Single replacements in an antibody Fv against a SnoaL-like protein

The target was a SnoaL-like domain-containing protein from Microbacteriaceae: MIDIESWIAGYEKAWATDDAADVAALFTEDAEYFTAPHRDAITPRDAIVEWWLAEEEPADPTFAWGLVALTEETAVVEARTVYPGDRTYLTLWVIRFAPDGRARSFTEWFMEEPAESVS

The starting Fv, with its heavy and light chains each numbered sequentially: VH: QVQLVQSGAEVKKPGSSVKVSCKASGYISSYLILSWVRQAPGQGLEYLGIIDTLFDYTNYNEKFKGRVTITADKSTSTAYMELSSLRSEDTAVYYCARALIDRYRGRYGIAVWGQGTMVTVSS VL: DVVMTQSPLSLPVTLGQPASISCRSSQSNPSRNPNSYLYWFQQRPGQSPRRLIYKGSNLDSGVPDRFSGSGSGTDFTLKISRVEAEDVGVYYCMQNLQTPPTFGQGTKLEIK

Backbone model:
Amino acid sequence: MIDIESWIAGYEKAWATDDAADVAALFTEDAEYFTAPHRDAITPRDAIVEWWLAEEEPADPTFAWGLVALTEETAVVEARTVYPGDRTYLTLWVIRFAPDGRARSFTEWFMEEPAESVS
Amino acid sequence: QVQLVQSGAEVKKPGSSVKVSCKASGYISSYLILSWVRQAPGQGLEYLGIIDTLFDYTNYNEKFKGRVTITADKSTSTAYMELSSLRSEDTAVYYCARALIDRYRGRYGIAVWGQGTMVTVSS
Amino acid sequence: DVVMTQSPLSLPVTLGQPASISCRSSQSNPSRNPNSYLYWFQQRPGQSPRRLIYKGSNLDSGVPDRFSGSGSGTDFTLKISRVEAEDVGVYYCMQNLQTPPTFGQGTKLEIK
Repeated sequence: MIDIESWIAGYEKAWATDDAADVAALFTEDAEYFTAPHRDAITPRDAIVEWWLAEEEPADPTFAWGLVALTEETAVVEARTVYPGDRTYLTLWVIRFAPDGRARSFTEWFMEEPAESVS
Repeated sequence: QVQLVQSGAEVKKPGSSVKVSCKASGYISSYLILSWVRQAPGQGLEYLGIIDTLFDYTNYNEKFKGRVTITADKSTSTAYMELSSLRSEDTAVYYCARALIDRYRGRYGIAVWGQGTMVTVSS
Repeated sequence: DVVMTQSPLSLPVTLGQPASISCRSSQSNPSRNPNSYLYWFQQRPGQSPRRLIYKGSNLDSGVPDRFSGSGSGTDFTLKISRVEAEDVGVYYCMQNLQTPPTFGQGTKLEIK
């Protein structure tokens, strides 16, 4: 039922395009997006889209991910995002899906790697 | 594209207050994330504070805390900056600017600027 | 507060020649790349500021590629590979590493 590879590809597309329609395609209308587990949800979808477009990051990230667990309605994904010459994040995504394959809940658990080469 | 249009120039007496408006367009929703910066004549830029109605957050430069109040009306997509107890050194152009967030570090950058509002404080 | 110090404060340049503006911060965060907290703005005469560069080296939309930003540690640089007449104005760096964000005092670029 869940096609996690297609959903992550859609996420990567929205990330690359920063296009409102591409972002909206990932989520149900009532979706909740947690930028960290202890933060209030960004909700509904229009708020998620506005936040996504208001978020700004260094150029040219590299992204690698792997599936940790998959149930009928939930995927757990681990990922590594590198902003070259800047910073690296290790993340765990918990994504809960509606039957149509859109996310109704997305939670990011993130850790920033310390800078390596500072004397 | 986000565009920011500010209210017109104001002339004020010392001890009074001024309220500058900033109307935003080009946002997808009614949520506003805007910073305020001023520039005294012939001088550089000085940060006043920020409002983020998406996260229900306001923060002020400590230098102006107690005199500056930033609010927003989501129904009209308009933010307001009010500066009280005006002095001659508050004479400046006041700008609103689109603020952008770093999701991990929680910092706000500055992007598109309004046209500015001249506030003159003279006795 | 983090103090941002620009040099030079006045920069006369011949059309078509390169220009370089320095910005130095009074503090850095050793656990993070401080370049990614550095922004550059251009203020043409009589206009509001325009963002040129965000997060150290990223060109804003519509900014010509003759502009570039770089930096490491506490030292940051804005370069213009070939100055054009439209580049006249005052240039400001800004840091958002620590609250409040602070700006350099500005560098006035003029055509000789």

All structures and binding effects described here were predicted by computation, and none was measured in an experiment.

1. The first variant changed heavy Arg105 to Thr in CDR-H3. With this replacement adopted, the target was predicted to be held more tightly. The arginine had formed a salt bridge with target Glu112, but it had also lain against target Arg87, another positive charge. Threonine gave up both contacts and only grazed target Tyr89. Relief of the repulsion plausibly outweighed the lost bridge, although backbone hydrogen bonds shifted elsewhere too. The replacement was carried forward.

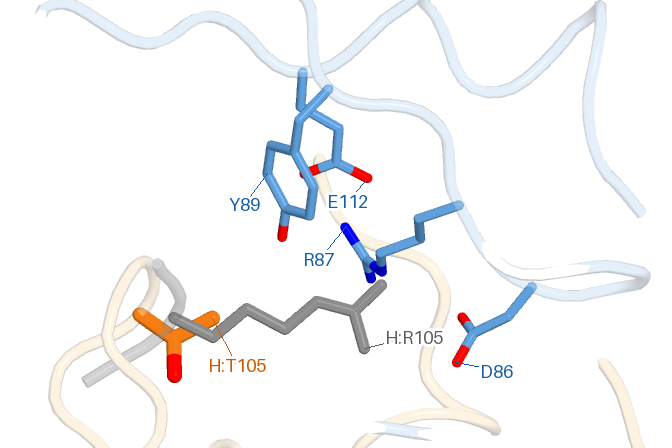
Heavy Arg105 to Thr, with the old side chain in gray, the new one in orange, and target Asp86, Arg87, Tyr89 and Glu112 in blue. These views use one predicted model apiece and draw its polar contacts as dashes; the text goes by what most predictions agree on, which may be fewer bonds.

2. With light Tyr54 to Ala, a framework replacement, the modelled binder gripped the target worse than the best design so far. The tyrosine had rested against Glu56 in a target loop, which alanine scarcely reached. Light Asp60 also came close to that glutamate, and light Ser36 lost its hydrogen bond to target Asp86. Removing the ring probably cost packing and allowed negative charges to approach each other. Tyrosine stayed.

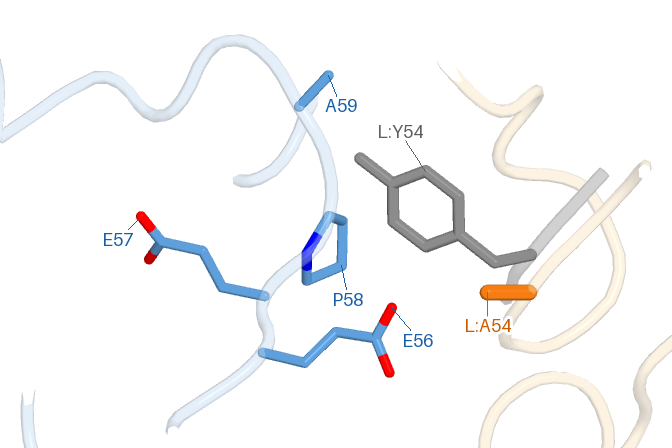
Light Tyr54 to Ala, beside target Glu56, Glu57, Pro58 and Ala59.

3. Per the model, light Leu59 to Arg in CDR-L2 probably did not alter affinity for the target. Neither side chain made a lasting contact with it. A positive charge might seem attractive against a site so rich in glutamates, but this one apparently lay too far away to find a partner. Leucine was retained.

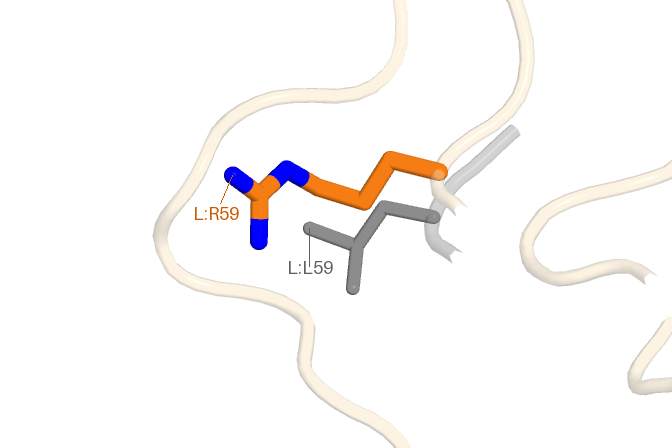
Light Leu59 to Arg, with no target residue near enough to be drawn.

4. When light Tyr39 to Phe was tried in CDR-L1, the target was expected to be held about as tightly as by the best design so far. Phenylalanine kept the ring but lacked the hydroxyl, so a hydrogen bond to target Glu56 became a glancing contact. That bond seemed to contribute little overall, as can happen when water serves a polar group about equally well. The replacement was not kept.

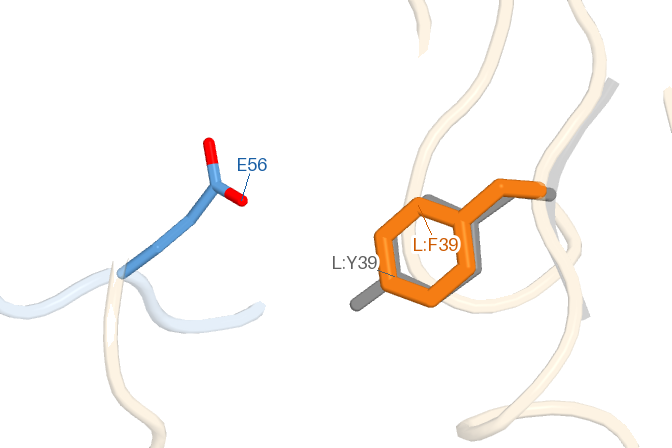
Light Tyr39 to Phe, shown with target Glu56.

5. With light Ser31 to Asp in CDR-L1, the binder was computed to grip the target better. Serine had made no steady contact, whereas aspartate formed a salt bridge with Arg87 on a target strand. Neighboring light Arg32 also settled against that arginine. These gains appeared to outweigh the new carboxylate's closeness to target Glu112 and the loss of light Ser36's hydrogen bond to target Asp86. The aspartate joined heavy Thr105 in the best design so far.

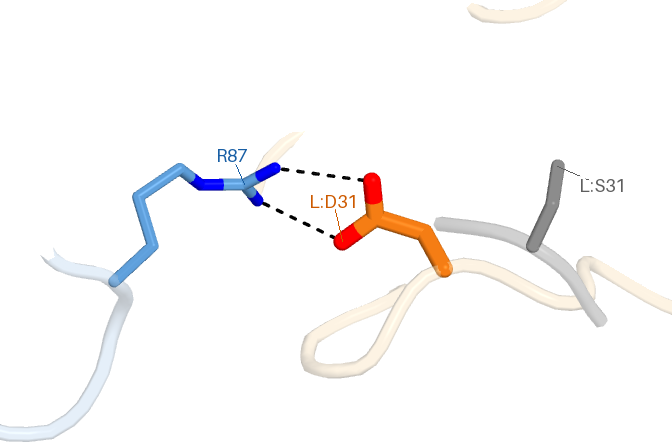
Light Ser31 to Asp near target Arg87, with the old binder laid onto the new pose.

6. According to the model, heavy Arg103 to Lys in CDR-H3 probably left affinity unchanged. Lysine preserved the salt bridge to target Glu108, the packing against target Trp51 and Glu55, and a backbone hydrogen bond to target Arg39. It lost arginine's hydrogen bond to target Tyr33 and salt bridge to target Glu55, which suggested that those were dispensable. Arginine remained in place.

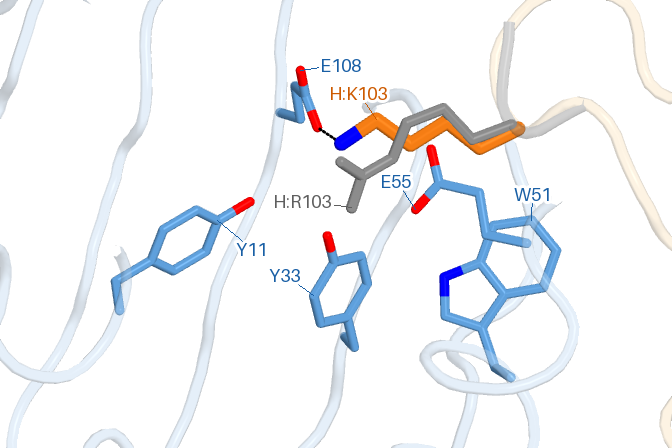
Heavy Arg103 to Lys, among target Tyr11, Tyr33, Trp51, Glu55 and Glu108.

7. Once heavy Ile101 to Phe was introduced in CDR-H3, the target was predicted to be held more weakly. The isoleucine's backbone had hydrogen-bonded to the backbones of target Ala54 and Glu56, where a helix gives way to a loop. Phenylalanine lost that pairing and leaned on target Arg39, while heavy Phe55 lost its contact with target Trp51. The bulky ring probably displaced the main chain, showing how a side chain can matter to bonds it does not itself make. Isoleucine was kept.

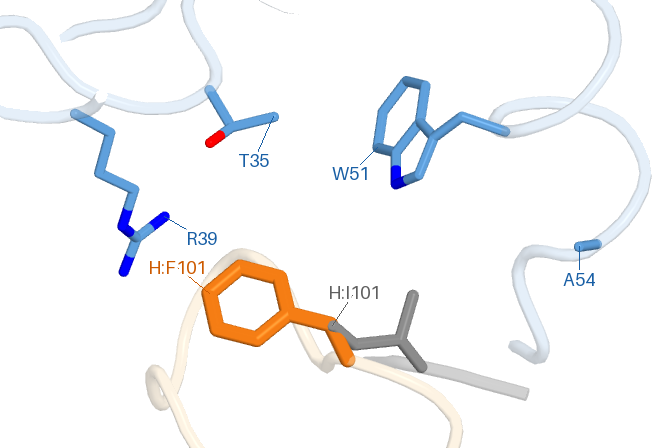
Heavy Ile101 to Phe, with target Thr35, Arg39, Trp51 and Ala54.

8. With heavy Arg103 to His, the modelled grip was about the same as that of the best design so far. Histidine made neither of arginine's salt bridges, to target Glu55 and Glu108, but it still lay against target Trp51 and Glu55 and hydrogen-bonded to the tryptophan's backbone. Taken with the lysine variant, this suggested that the packing shared by all three residues mattered more than any particular charge pair. The replacement was set aside.

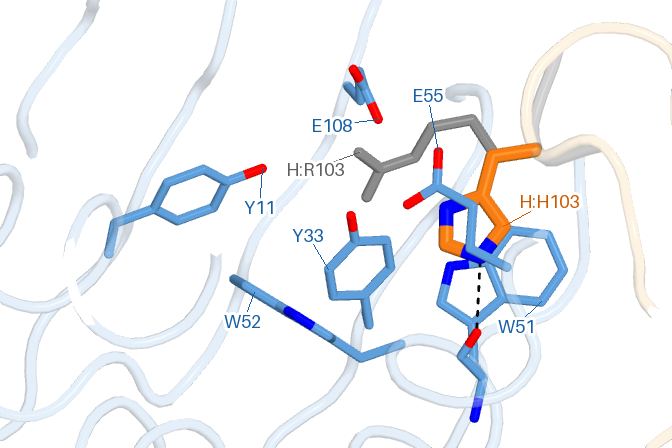
Heavy Arg103 to His, among target Tyr11, Tyr33, Trp51, Trp52, Glu55 and Glu108.

9. Per the model, heavy Ile101 to Leu probably lowered affinity, and by a large margin. Leucine kept the backbone hydrogen bond with target Glu56 but lost the one with target Ala54. Isoleucine branches at the carbon next to the backbone, unlike leucine or phenylalanine, and may therefore have held the loop in a shape suited to this pairing. The contacts did not explain why leucine cost more than phenylalanine. Isoleucine again stayed.

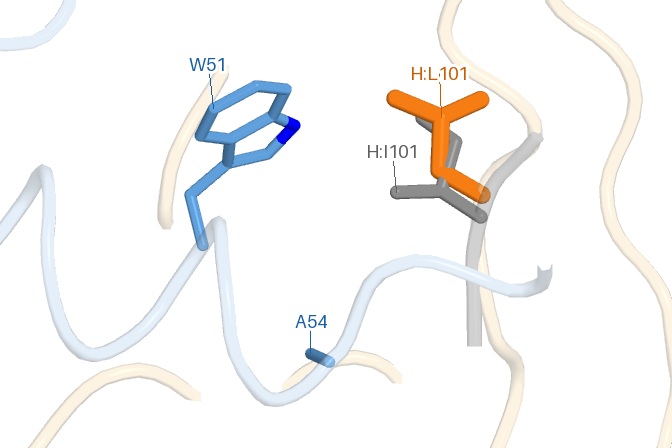
Heavy Ile101 to Leu, beside target Trp51 and Ala54.

10. When heavy Gly109 to Ser was made in CDR-H3, the target was expected to be held more tightly. Glycine had only brushed target Glu56, and serine formed a hydrogen bond to it. Heavy Arg103 traded its bonds to target Tyr33 and Arg39 for backbone pairing with target Glu56 and a salt bridge to target Glu57, while heavy Tyr104 gained a hydrogen bond to target Tyr83. The benefit could have come from serine's own bond, from a less flexible loop or from these rearrangements. Serine was carried forward with heavy Thr105 and light Asp31.

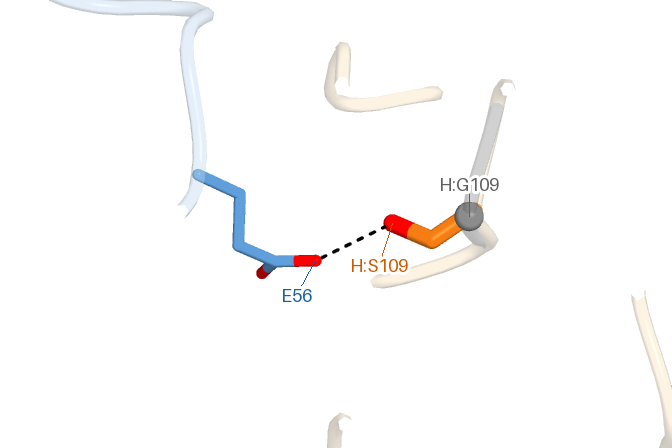
Heavy Gly109 to Ser, shown with target Glu56.

11. With light Tyr39 to Asn, the binder's computed grip stayed about the same. In the best design so far, this tyrosine made only marginal contact with target Glu56, and the shorter asparagine had no consistent contact at all. As the phenylalanine variant had hinted, the interface seemed to ask little of this position. Tyrosine was retained.

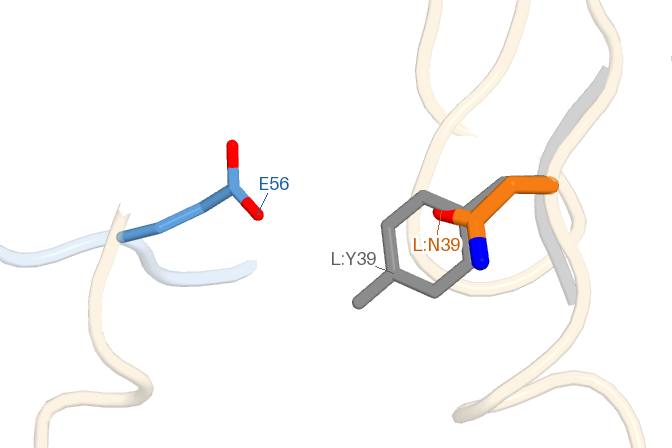
Light Tyr39 to Asn, shown with target Glu56.

12. The model indicated that heavy Tyr104 to Arg in CDR-H3 probably did not alter affinity. Tyrosine had nestled against target Tyr83, Tyr89 and Phe110 and hydrogen-bonded to the first of them. Arginine instead lay against target Arg87, despite their like charges. New contacts elsewhere, including heavy Arg103 against target Trp51, may have compensated, but the local chemistry did not explain so neutral a result. The replacement was not adopted.

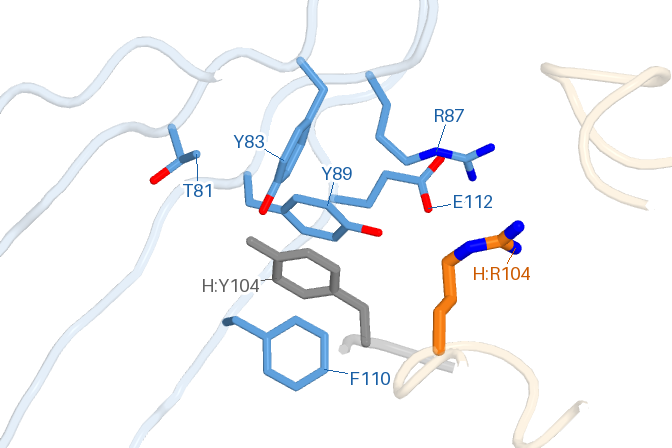
Heavy Tyr104 to Arg, with target Thr81, Tyr83, Arg87, Tyr89, Phe110 and Glu112.

13. After heavy Leu54 to Val in CDR-H2, the target was predicted to be held about equally tightly. Leucine had covered Ala47 and Trp51 on a target helix, and the smaller valine sat against target Glu50 instead. One patch of packing on the helix apparently served about as well as the other. Leucine stayed.

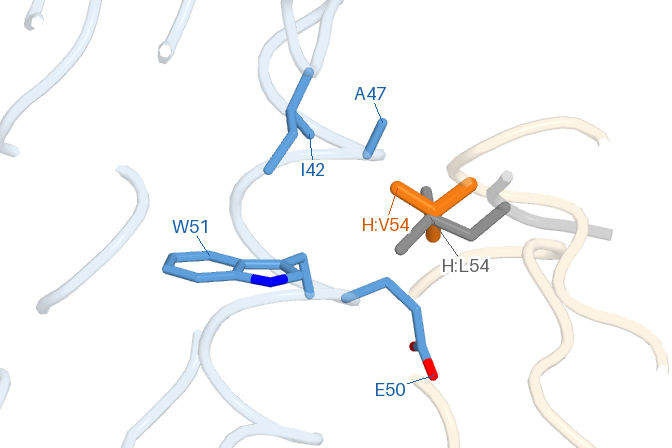
Heavy Leu54 to Val, near target Ile42, Ala47, Glu50 and Trp51.

14. With heavy Asp102 to His in CDR-H3, the modelled binder gripped the target far worse than the best design so far. The contacts offered little explanation, since aspartate had merely skimmed target Glu56 and histidine did the same to target Tyr89. Heavy Arg103 lost its bonds to target Glu56 and Glu57, but it had done so without penalty in the previous two variants. The aspartate had paired with target Arg87 in the starting design, so its charge may still have helped, or it may have supported the loop's shape. It was retained.

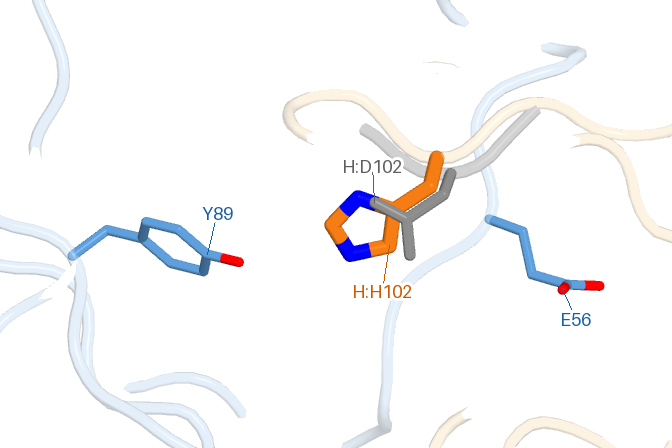
Heavy Asp102 to His, with target Glu56 and Tyr89.

The best design overall combined heavy Arg105 to Thr, light Ser31 to Asp and heavy Gly109 to Ser. It was predicted to bind far better than the start, and its interface was modelled with confidence.

Its sequence was: VH: QVQLVQSGAEVKKPGSSVKVSCKASGYISSYLILSWVRQAPGQGLEYLGIIDTLFDYTNYNEKFKGRVTITADKSTSTAYMELSSLRSEDTAVYYCARALIDRYTGRYSIAVWGQGTMVTVSS VL: DVVMTQSPLSLPVTLGQPASISCRSSQSNPDRNPNSYLYWFQQRPGQSPRRLIYKGSNLDSGVPDRFSGSGSGTDFTLKISRVEAEDVGVYYCMQNLQTPPTFGQGTKLEIK

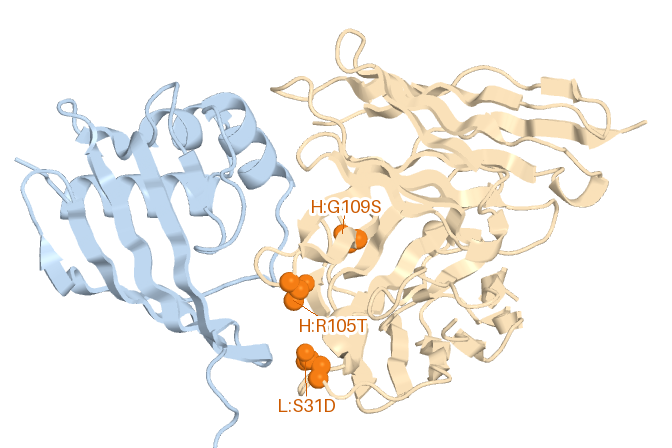
The whole final complex, with the target in pale blue, the binder in pale orange and the side chains that differ from the start as orange spheres.

The predictions favored a binder built around the target stretch from Ala54 to Ala59. Heavy Ile101 paired with its backbone, and neither leucine nor phenylalanine could stand in. Around target Glu56, the preferred residues were a small hydrogen-bonding serine at heavy 109 and a large aromatic tyrosine at light 54, alongside a salt bridge from light Arg51, which was never varied. Near target Arg87, the predictions favored an acidic side chain at light 31 and a small neutral one over arginine at heavy 105. Hydrophobic residues at heavy 54 and 55 covered the target helix around Trp51, with leucine or valine acceptable at the former.

Heavy 103 and 104 made extensive contacts yet tolerated the replacements tried, as did the more peripheral light 39 and 59. The changes to avoid, by these predictions, were removing the ring of light Tyr54 and, above all, disturbing heavy Ile101 or Asp102, even where a replacement looked conservative or the residue seemed hardly to meet the target.